# A minibinder on the terminal strand of an Lrp/AsnC ligand-binding domain

The target is an Lrp/AsnC ligand binding domain-containing protein from Actinomycetota, possibly just one domain of it, and the binder has 93 residues. Every structure here is a prediction, and every statement about binding is inferred from those structures, not measured.

Target sequence: MASESRSQHNFDYNACSDGDRRGGRPVAVSAYILIQATVSAANVASDIRTLDGVESADDVSGPYDVIVRATAPDMDGLGQLVVARIQSVEGVTRTLTCPVVEL

Starting design: SSSNSSSSSVFALKIRKEGGKAQIMMIANANPTDEDKEEFKELLREVDASADRLRKAARDYRILARFVIDEDEKKGLRLVAELFEEVAEEREQ

Backbone model:
């Protein structure tokens, strides 16, 4: 049975800076995260898929083993997702984060 | 003889979308040539973005660089931020 997705947490903490909000909503940030994993780690992509903020994680061919798409409320949240969660997945050896910048 | 230890084997995924948005994703190259830097700035000049938007993007790269452990990646992210700032400065001239 597929796990039900949680209701989206609105992580708008109202932390301090109201920033420049266009259209009245905070704009989330996103990134592709390129993963190198150990050869014996078969579950890296599926483990990463369970993390909040991860939209997809796919096994790929090339110099990296998994490509992850992720979102976060802001760039600090994205950095924490990578460092505290993705890098802690068993078998992950290196990550490379490529933020999506919209201009 | 320099050891080209694949520090420039960065997997770059660049997404460009016409119609009012440009998505730029450049994986940091710690040792870009002058031609690499100029190519990146030419892409930025084609984007109709204000100096403020370019400086905001530079700040995002600097924030991310603080989380990155690999020194070559960190240098590359900071260099990308500098290129955004250079184009922003040009637009204010």
């Amino acid at each position: 049975m597929a796990s039900e997705s949680r209701s989206q947490h609105n992580f708008d903490y109202n932390a301090c800076s109201d920033g420049d909000r266009r259209g009245g909503r905070p704009v989330a940030v996103s990134a592709y995260i390129l993963i190198q994993a150990t050869v014996s780690a078969a579950n890296v992509a599926s483990d990463i898929r369970t993390l909040d903020g991860v939209e997809s994680a796919d096994d790929v061919s090339g110099p990296y083993d998994v490509i992850v798409r992720a979102t976060a409320p802001d760039m600090d949240g994205l950095g924490q997702l990578v460092v505290a969660r993705i890098q802690s997945v068993e078998g992950v050896t290196r990550t490379l984060t490529c933020p999506v910048v919209e201009l | 003889s320099s050891s080209n230890s694949s520090s420039s084997s960065v997997f770059a995924l660049k997404i460009r979308k016409e119609g009012g948005k440009a998505q730029i994703m450049m994986i940091a190259n710690a040792n870009p040539t002058d031609e690499d830097k100029e190519e990146f700035k030419e892409l930025l000049r084609e984007v109709d973005a204000s100096a403020d938007r370019l400086r905001k993007a530079a700040r995002d790269y600097r924030i991310l660089a603080r989380f990155v452990i690999d020194e070559d990646e960190k240098k590359g992210l900071r260099l990308v931020a500098e290129l955004f700032e250079e184009v922003a400065e040009e637009r204010e001239q």

The binder's second strand pairs with the target's C-terminal strand, A22 and I24 making backbone hydrogen bonds to target L103 and V101. Binder helix 2 lies across target P99 and reaches the helix bearing M75, D76 and Q80. Nearby, binder D70 forms a salt bridge with target R94. Each candidate introduces binder mutations into the parent, the best design up to that point.

## The binder's strands and loops

The first candidate combines I15K and M26F, in the strands, with A28P in the loop after strand 2. None of the original residues holds a steady target contact. The set is predicted to stabilize the complex and is carried forward. P28 now rests on target L96, F26 grazes target C98 and P99, and K15 stays clear. Proline may supply both nonpolar surface and a stiffer loop, though the three contributions cannot be separated.

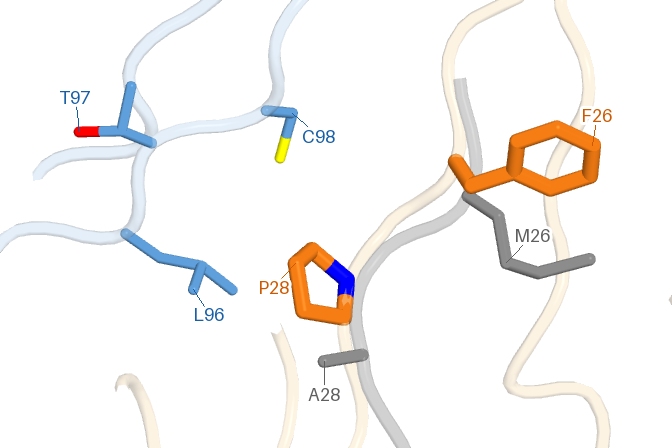
A28P and M26F near target L96, T97 and C98, with old side chains gray, new ones orange and target residues blue. Throughout, dashed lines are the polar contacts of just the one model drawn; only those that persist from model to model count as bonds in the text.

D48Y replaces a loop aspartate that only brushes target L103. It is predicted to be severely damaging, and no reliable binding pose emerges. So light a contact does not explain the result; the aspartate may help shape the loop whose V47 and A49 sit against that leucine.

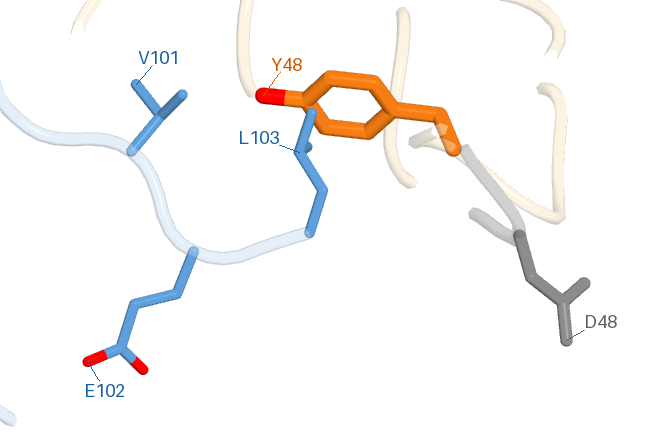
D48Y laid onto the parent's pose, near target V101, E102 and L103.

P28L exchanges the proline resting on target L96 for a larger hydrophobic residue. This is predicted to destabilize the complex. Leucine finds no steady contact, which suggests that proline's compact ring or its restraint on the backbone matters more than nonpolar bulk.

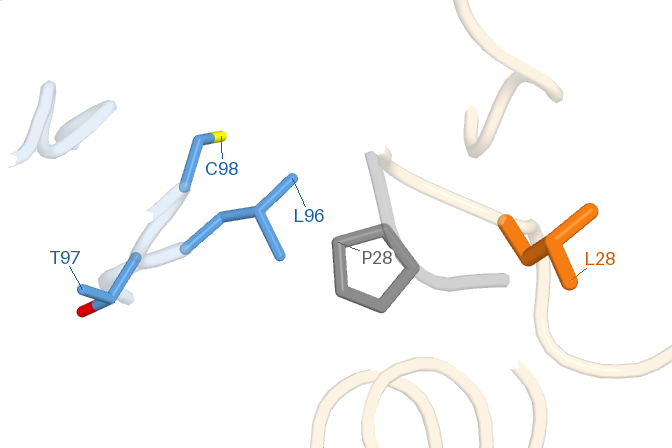
P28L near target L96, T97 and C98.

## Contacts along the target's strand and helix

F67E and E73R come together. Binder F67, in helix 2, lies against target D76, G79 and Q80, while E73, in helix 3, leans on target L96 and hydrogen bonds to the T97 backbone. The pair is predicted to destabilize the complex greatly, leaving the binder's placement uncertain. Either could be responsible: glutamate would bring negative charge near target D76, and arginine cannot accept a hydrogen bond as a carboxylate does.

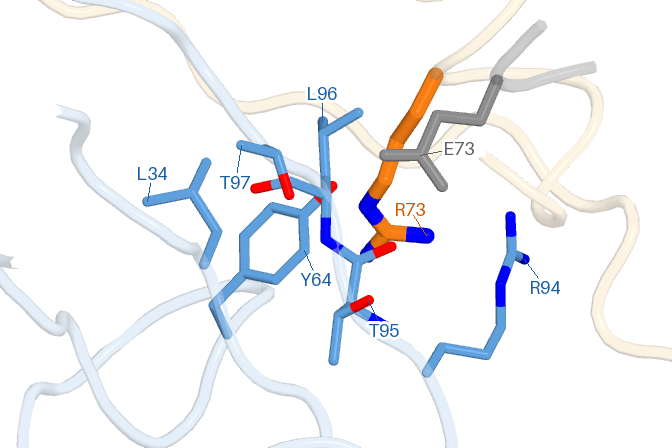
E73R laid onto the parent's pose, near target L34, Y64, R94, T95, L96 and T97.

Another candidate pairs L44A, at a helix 1 residue that skims target L103, with E73V, at the glutamate bonded to target T97. The combination is predicted to be highly damaging and yields no dependable pose. Valine has no side-chain hydrogen-bonding group, and alanine may leave a gap within the binder.

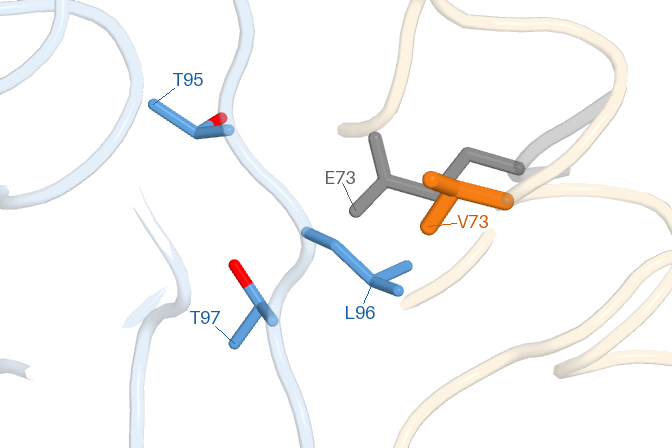
E73V laid onto the parent's pose, near target T95, L96 and T97.

A22W, A57F and E73T alter the strand alanine paired with target L103, a helix 2 alanine against target V101, and the same glutamate. Together they are predicted to destabilize the complex severely, with no convincing arrangement of the chains. Two large rings may crowd places that suit methyl groups, and threonine may be too short to reach target T97.

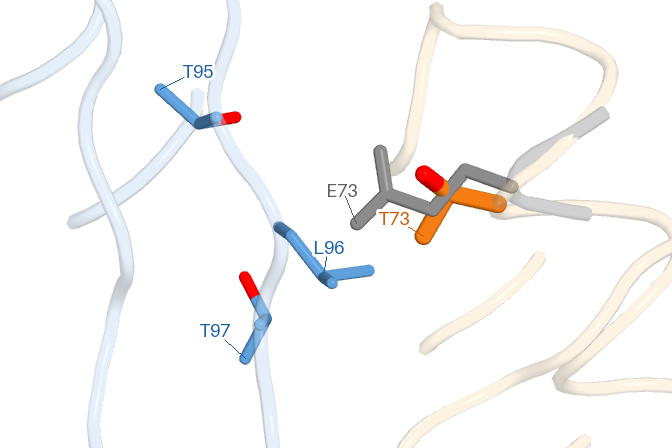
E73T near target T95, L96 and T97.

K21E, I27Q and R53M affect a lysine that grazes target L103, an isoleucine against target C98, and an arginine lying on L103. This candidate is predicted to be very damaging, and its pose is unresolved. Possible causes include a polar amide on a nonpolar patch and the loss of two positive charges near target E102.

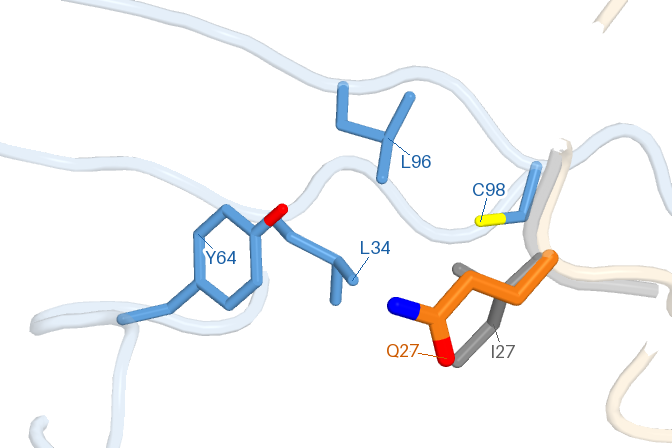
I27Q near target L34, Y64, L96 and C98.

L44W enlarges the leucine at the fringe of target L103, while F67Q removes the ring lying on the target helix. The pair is predicted to destabilize the complex sharply, and the binder cannot be placed with confidence. Tryptophan may disturb the binder's own packing, or glutamine may cover the helix too poorly.

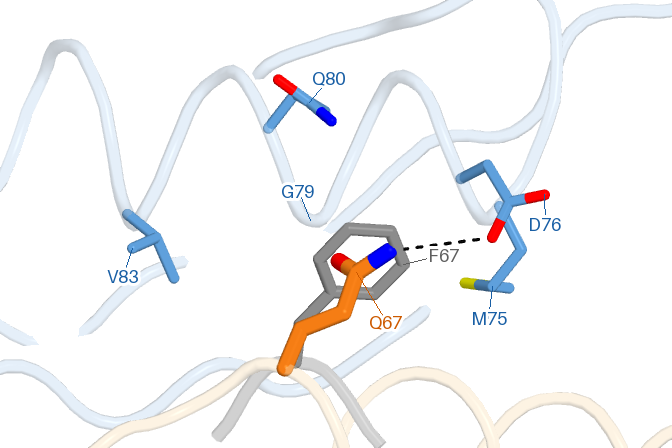
F67Q near target M75, D76, G79, Q80 and V83.

M25R changes the strand methionine nestled against target Y32, C98 and V100, and L44N changes the leucine skimming target L103. These mutations are predicted to be highly damaging, giving no trustworthy pose. Both put polar groups in place of hydrophobic ones, which is costly if the sites are shielded from water.

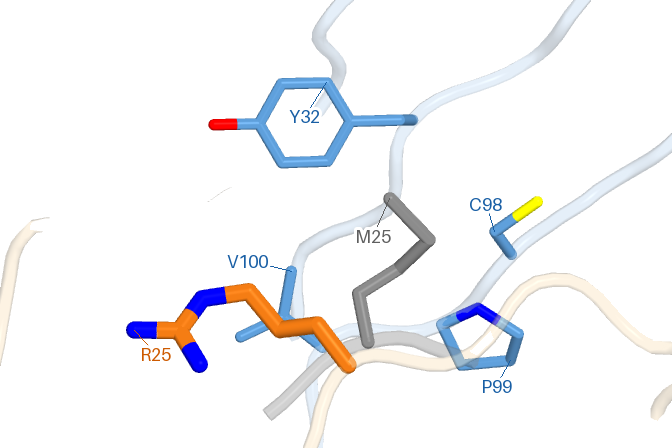
M25R near target Y32, C98, P99 and V100.

F26H replaces the ring grazing target C98 and P99, and E73M replaces the glutamate that meets target L96 and T97. The candidate is predicted to destabilize the complex greatly. H26 still brushes C98 and M73 keeps the L96 contact, but the hydrogen bond to T97 is gone. Packing alone may be insufficient at position 73, although the histidine could share the blame.

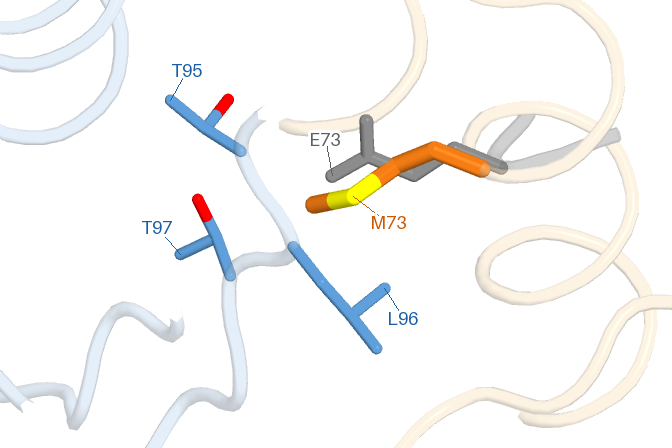
E73M near target T95, L96 and T97.

K21E, E73D and F84K change the lysine beside target L103, the glutamate bonded to target T97, and a helix 3 phenylalanine on target V101 and L103. They are predicted to be severely damaging, and no credible pose remains. Aspartate keeps the charge but shortens the reach, while lysine puts charge on a hydrophobic patch. No candidate changes E73 alone, so its importance remains an inference.

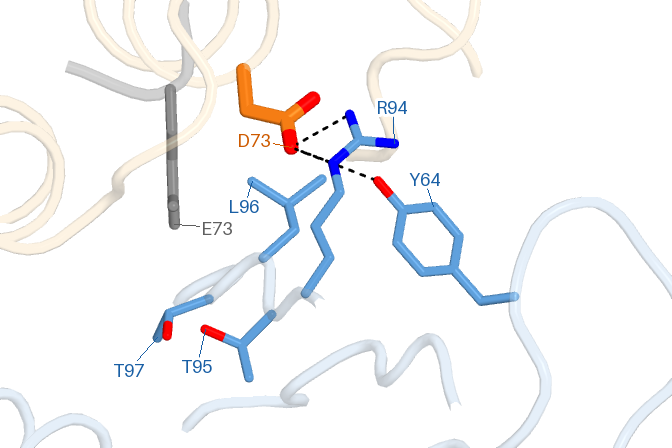
E73D near target Y64, R94, T95, L96 and T97.

P28D removes the proline on target L96, alongside R91K at a helix 3 position with no steady target contact. The pair is predicted to be damaging. Neither new residue holds onto the target, and the pose shifts: binder I24 gains target Y32, but A22 loses its backbone bond to L103 and Q23 loses V100 and E102. As with leucine, giving up the proline is the likelier cause.

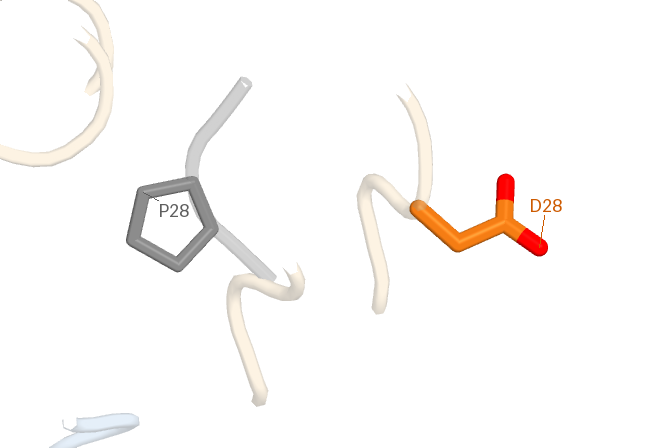
P28D, with the parent laid onto the new pose and no target residue close enough to be drawn.

## In and around the paired strands

Q23E and I24Y fall within the pairing strand. Binder Q23 rests on target V100 and hydrogen bonds to E102, and I24 makes a backbone bond to target V101. The pair is predicted to be advantageous, and this candidate becomes the parent. Y24 keeps the backbone bond and adds packing on target L103. E23 keeps V100 but trades its hydrogen bond for a like charge near E102. Elsewhere, binder E73 gains another hydrogen bond to target T97, while binder M25 and L54 let go of V100 and L103, respectively. The tyrosine plausibly outweighs the repulsion, but neither mutation is tested alone.

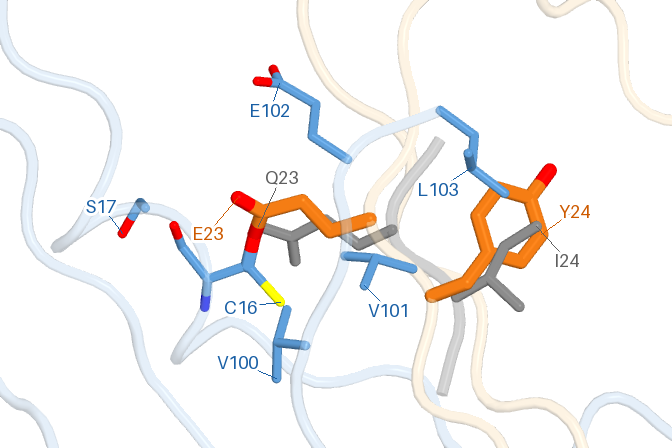
Q23E and I24Y, with the earlier binder laid onto the new pose, near target C16, S17, V100, V101, E102 and L103.

F11R, in a loop, and E35Q, in helix 1, replace residues without steady target contacts. They are predicted to be tolerated, with essentially no change, and are not kept. The new side chains also stay off the interface, which probably explains the indifference.

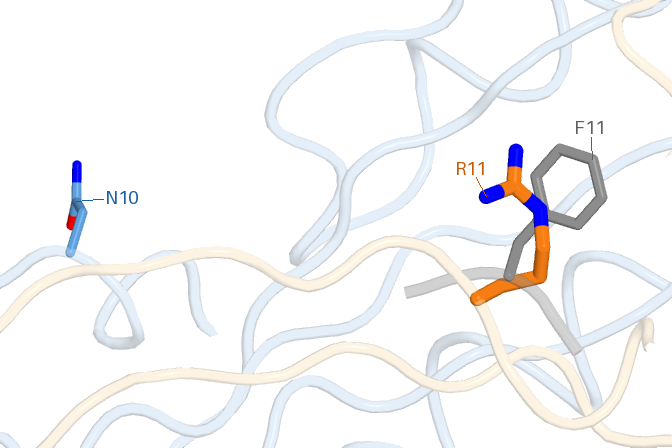
F11R near target N10.

F26M restores the original methionine where phenylalanine now lightly touches target C98, P99, V101 and L103. The reversal is predicted to destabilize the complex. Methionine brushes only C98 and P99; binder F67 also loses target Q80, and E73 loses its added bond to T97. A large nonpolar ring may brace the interface better than its light contacts imply, consistent with the earlier histidine result.

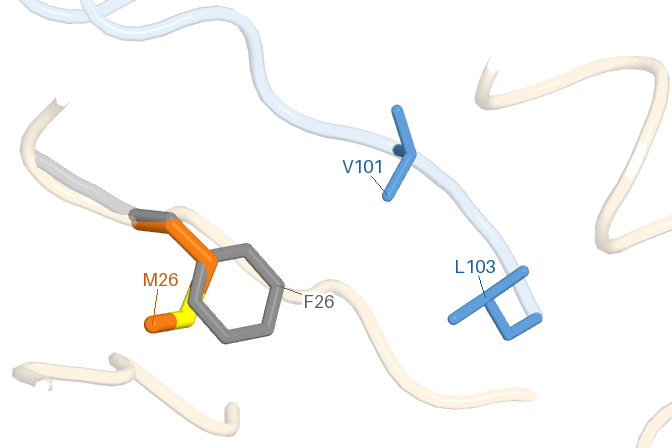
F26M near target V101 and L103.

F84L shrinks the helix 3 residue that sits on target L103. It is predicted to be damaging. Leucine makes no steady contact, and although binder F26 and L54 now press on L103, they apparently do not compensate. The position seems to need phenylalanine's reach as well as its hydrophobicity.

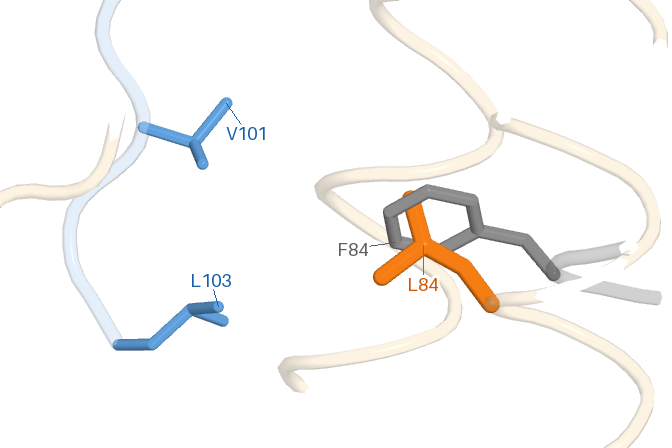
F84L near target V101 and L103.

## Helix 2 against the target

E39D changes a helix 1 residue away from the target, and F67L replaces the ring on target D76, G79 and Q80. The combination is predicted to be tolerated, leaving the parent in place. D39 makes no steady contact, and L67 retains D76 and G79 while losing Q80. A sizeable nonpolar group appears sufficient here, even without aromaticity.

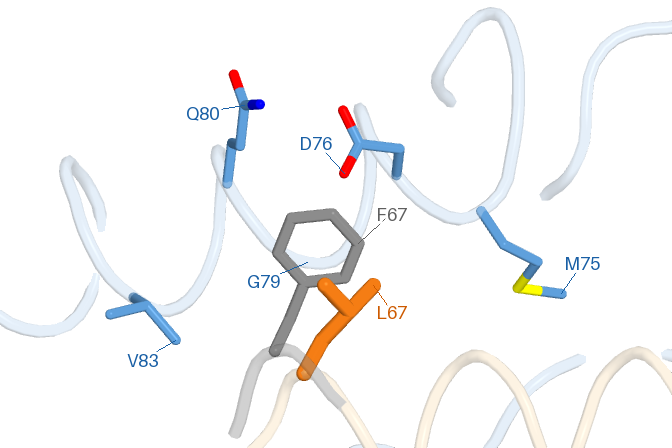
F67L near target M75, D76, G79, Q80 and V83.

L64N puts an amide in place of the leucine against target P99. The mutation is predicted to destabilize the complex. N64 contacts target T97 and P99 and hydrogen bonds to the T97 backbone, but the pose shifts. Binder E23 gains a salt bridge to target R69, F26 settles on L103, and Y61 bonds to the P99 backbone. Meanwhile, binder I27 loses target C98, and E73 loses both L96 and its T97 backbone bond. The new interactions seem a poor exchange for the old arrangement.

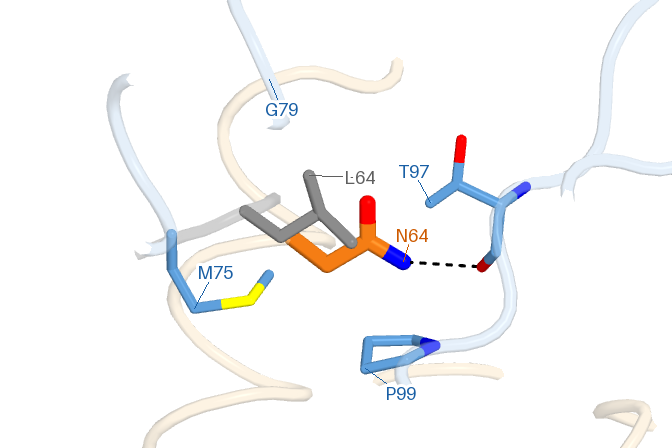
L64N near target M75, G79, T97 and P99.

F67Y adds a hydroxyl to the ring lying on target D76, G79 and Q80. It is predicted to stabilize the complex and is retained. Tyrosine preserves that packing and hydrogen bonds to D76. Farther away, binder L13 meets target Y32 and K17 forms a salt bridge with E102, while I27 loses C98. Unlike glutamate or glutamine, tyrosine offers a polar tip while keeping a broad nonpolar body, the likely source of its advantage.

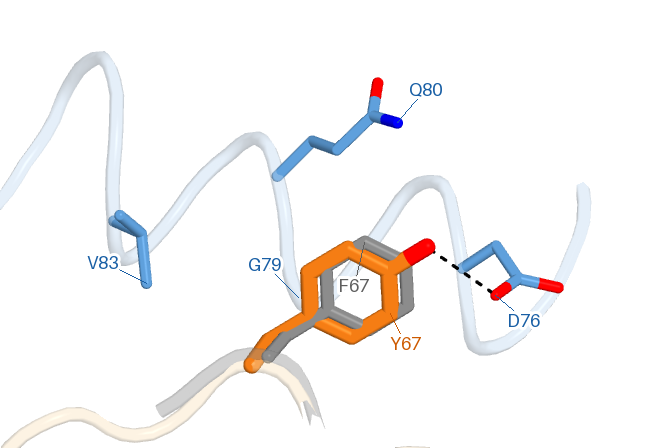
F67Y near target D76, G79, Q80 and V83.

## What the target asks of a binder

The best design overall carries I15K, Q23E, I24Y, M26F, A28P and F67Y. It is predicted to form a far more stable complex than the starting design, with a confidently modelled interface.

Final sequence: SSSNSSSSSVFALKKRKEGGKAEYMFIPNANPTDEDKEEFKELLREVDASADRLRKAARDYRILARYVIDEDEKKGLRLVAELFEEVAEEREQ

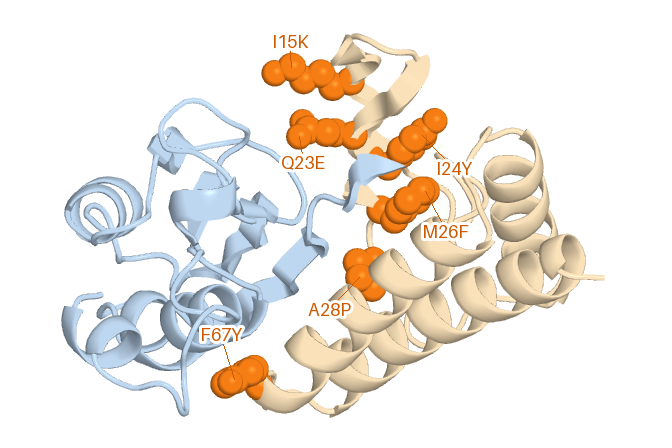
The whole final complex, with the target pale blue, the binder pale orange and side chains that differ from the start as orange spheres.

The predictions favor a binder that pairs its backbone with target V101 and L103 through positions 24 and 22, then covers the neighboring nonpolar surface. Binder Y24 and F84 suit target L103, F26 supports the interface better than methionine, and P28 suits target L96. Hydrophobic residues appear preferable at binder position 25, against target Y32 and C98, and at 64, against target P99.

Polar groups are favored where they complement that packing: tyrosine at binder position 67 for target D76 and, on less direct evidence, glutamate at 73 for target T97. The changes to avoid are tyrosine at 48, leucine at 28 or 84, and a hydrogen bond gained at the cost of L64. Results from combined mutations also counsel against replacing E73 or L44, enlarging A22 and A57, or putting charge on the hydrophobic contacts.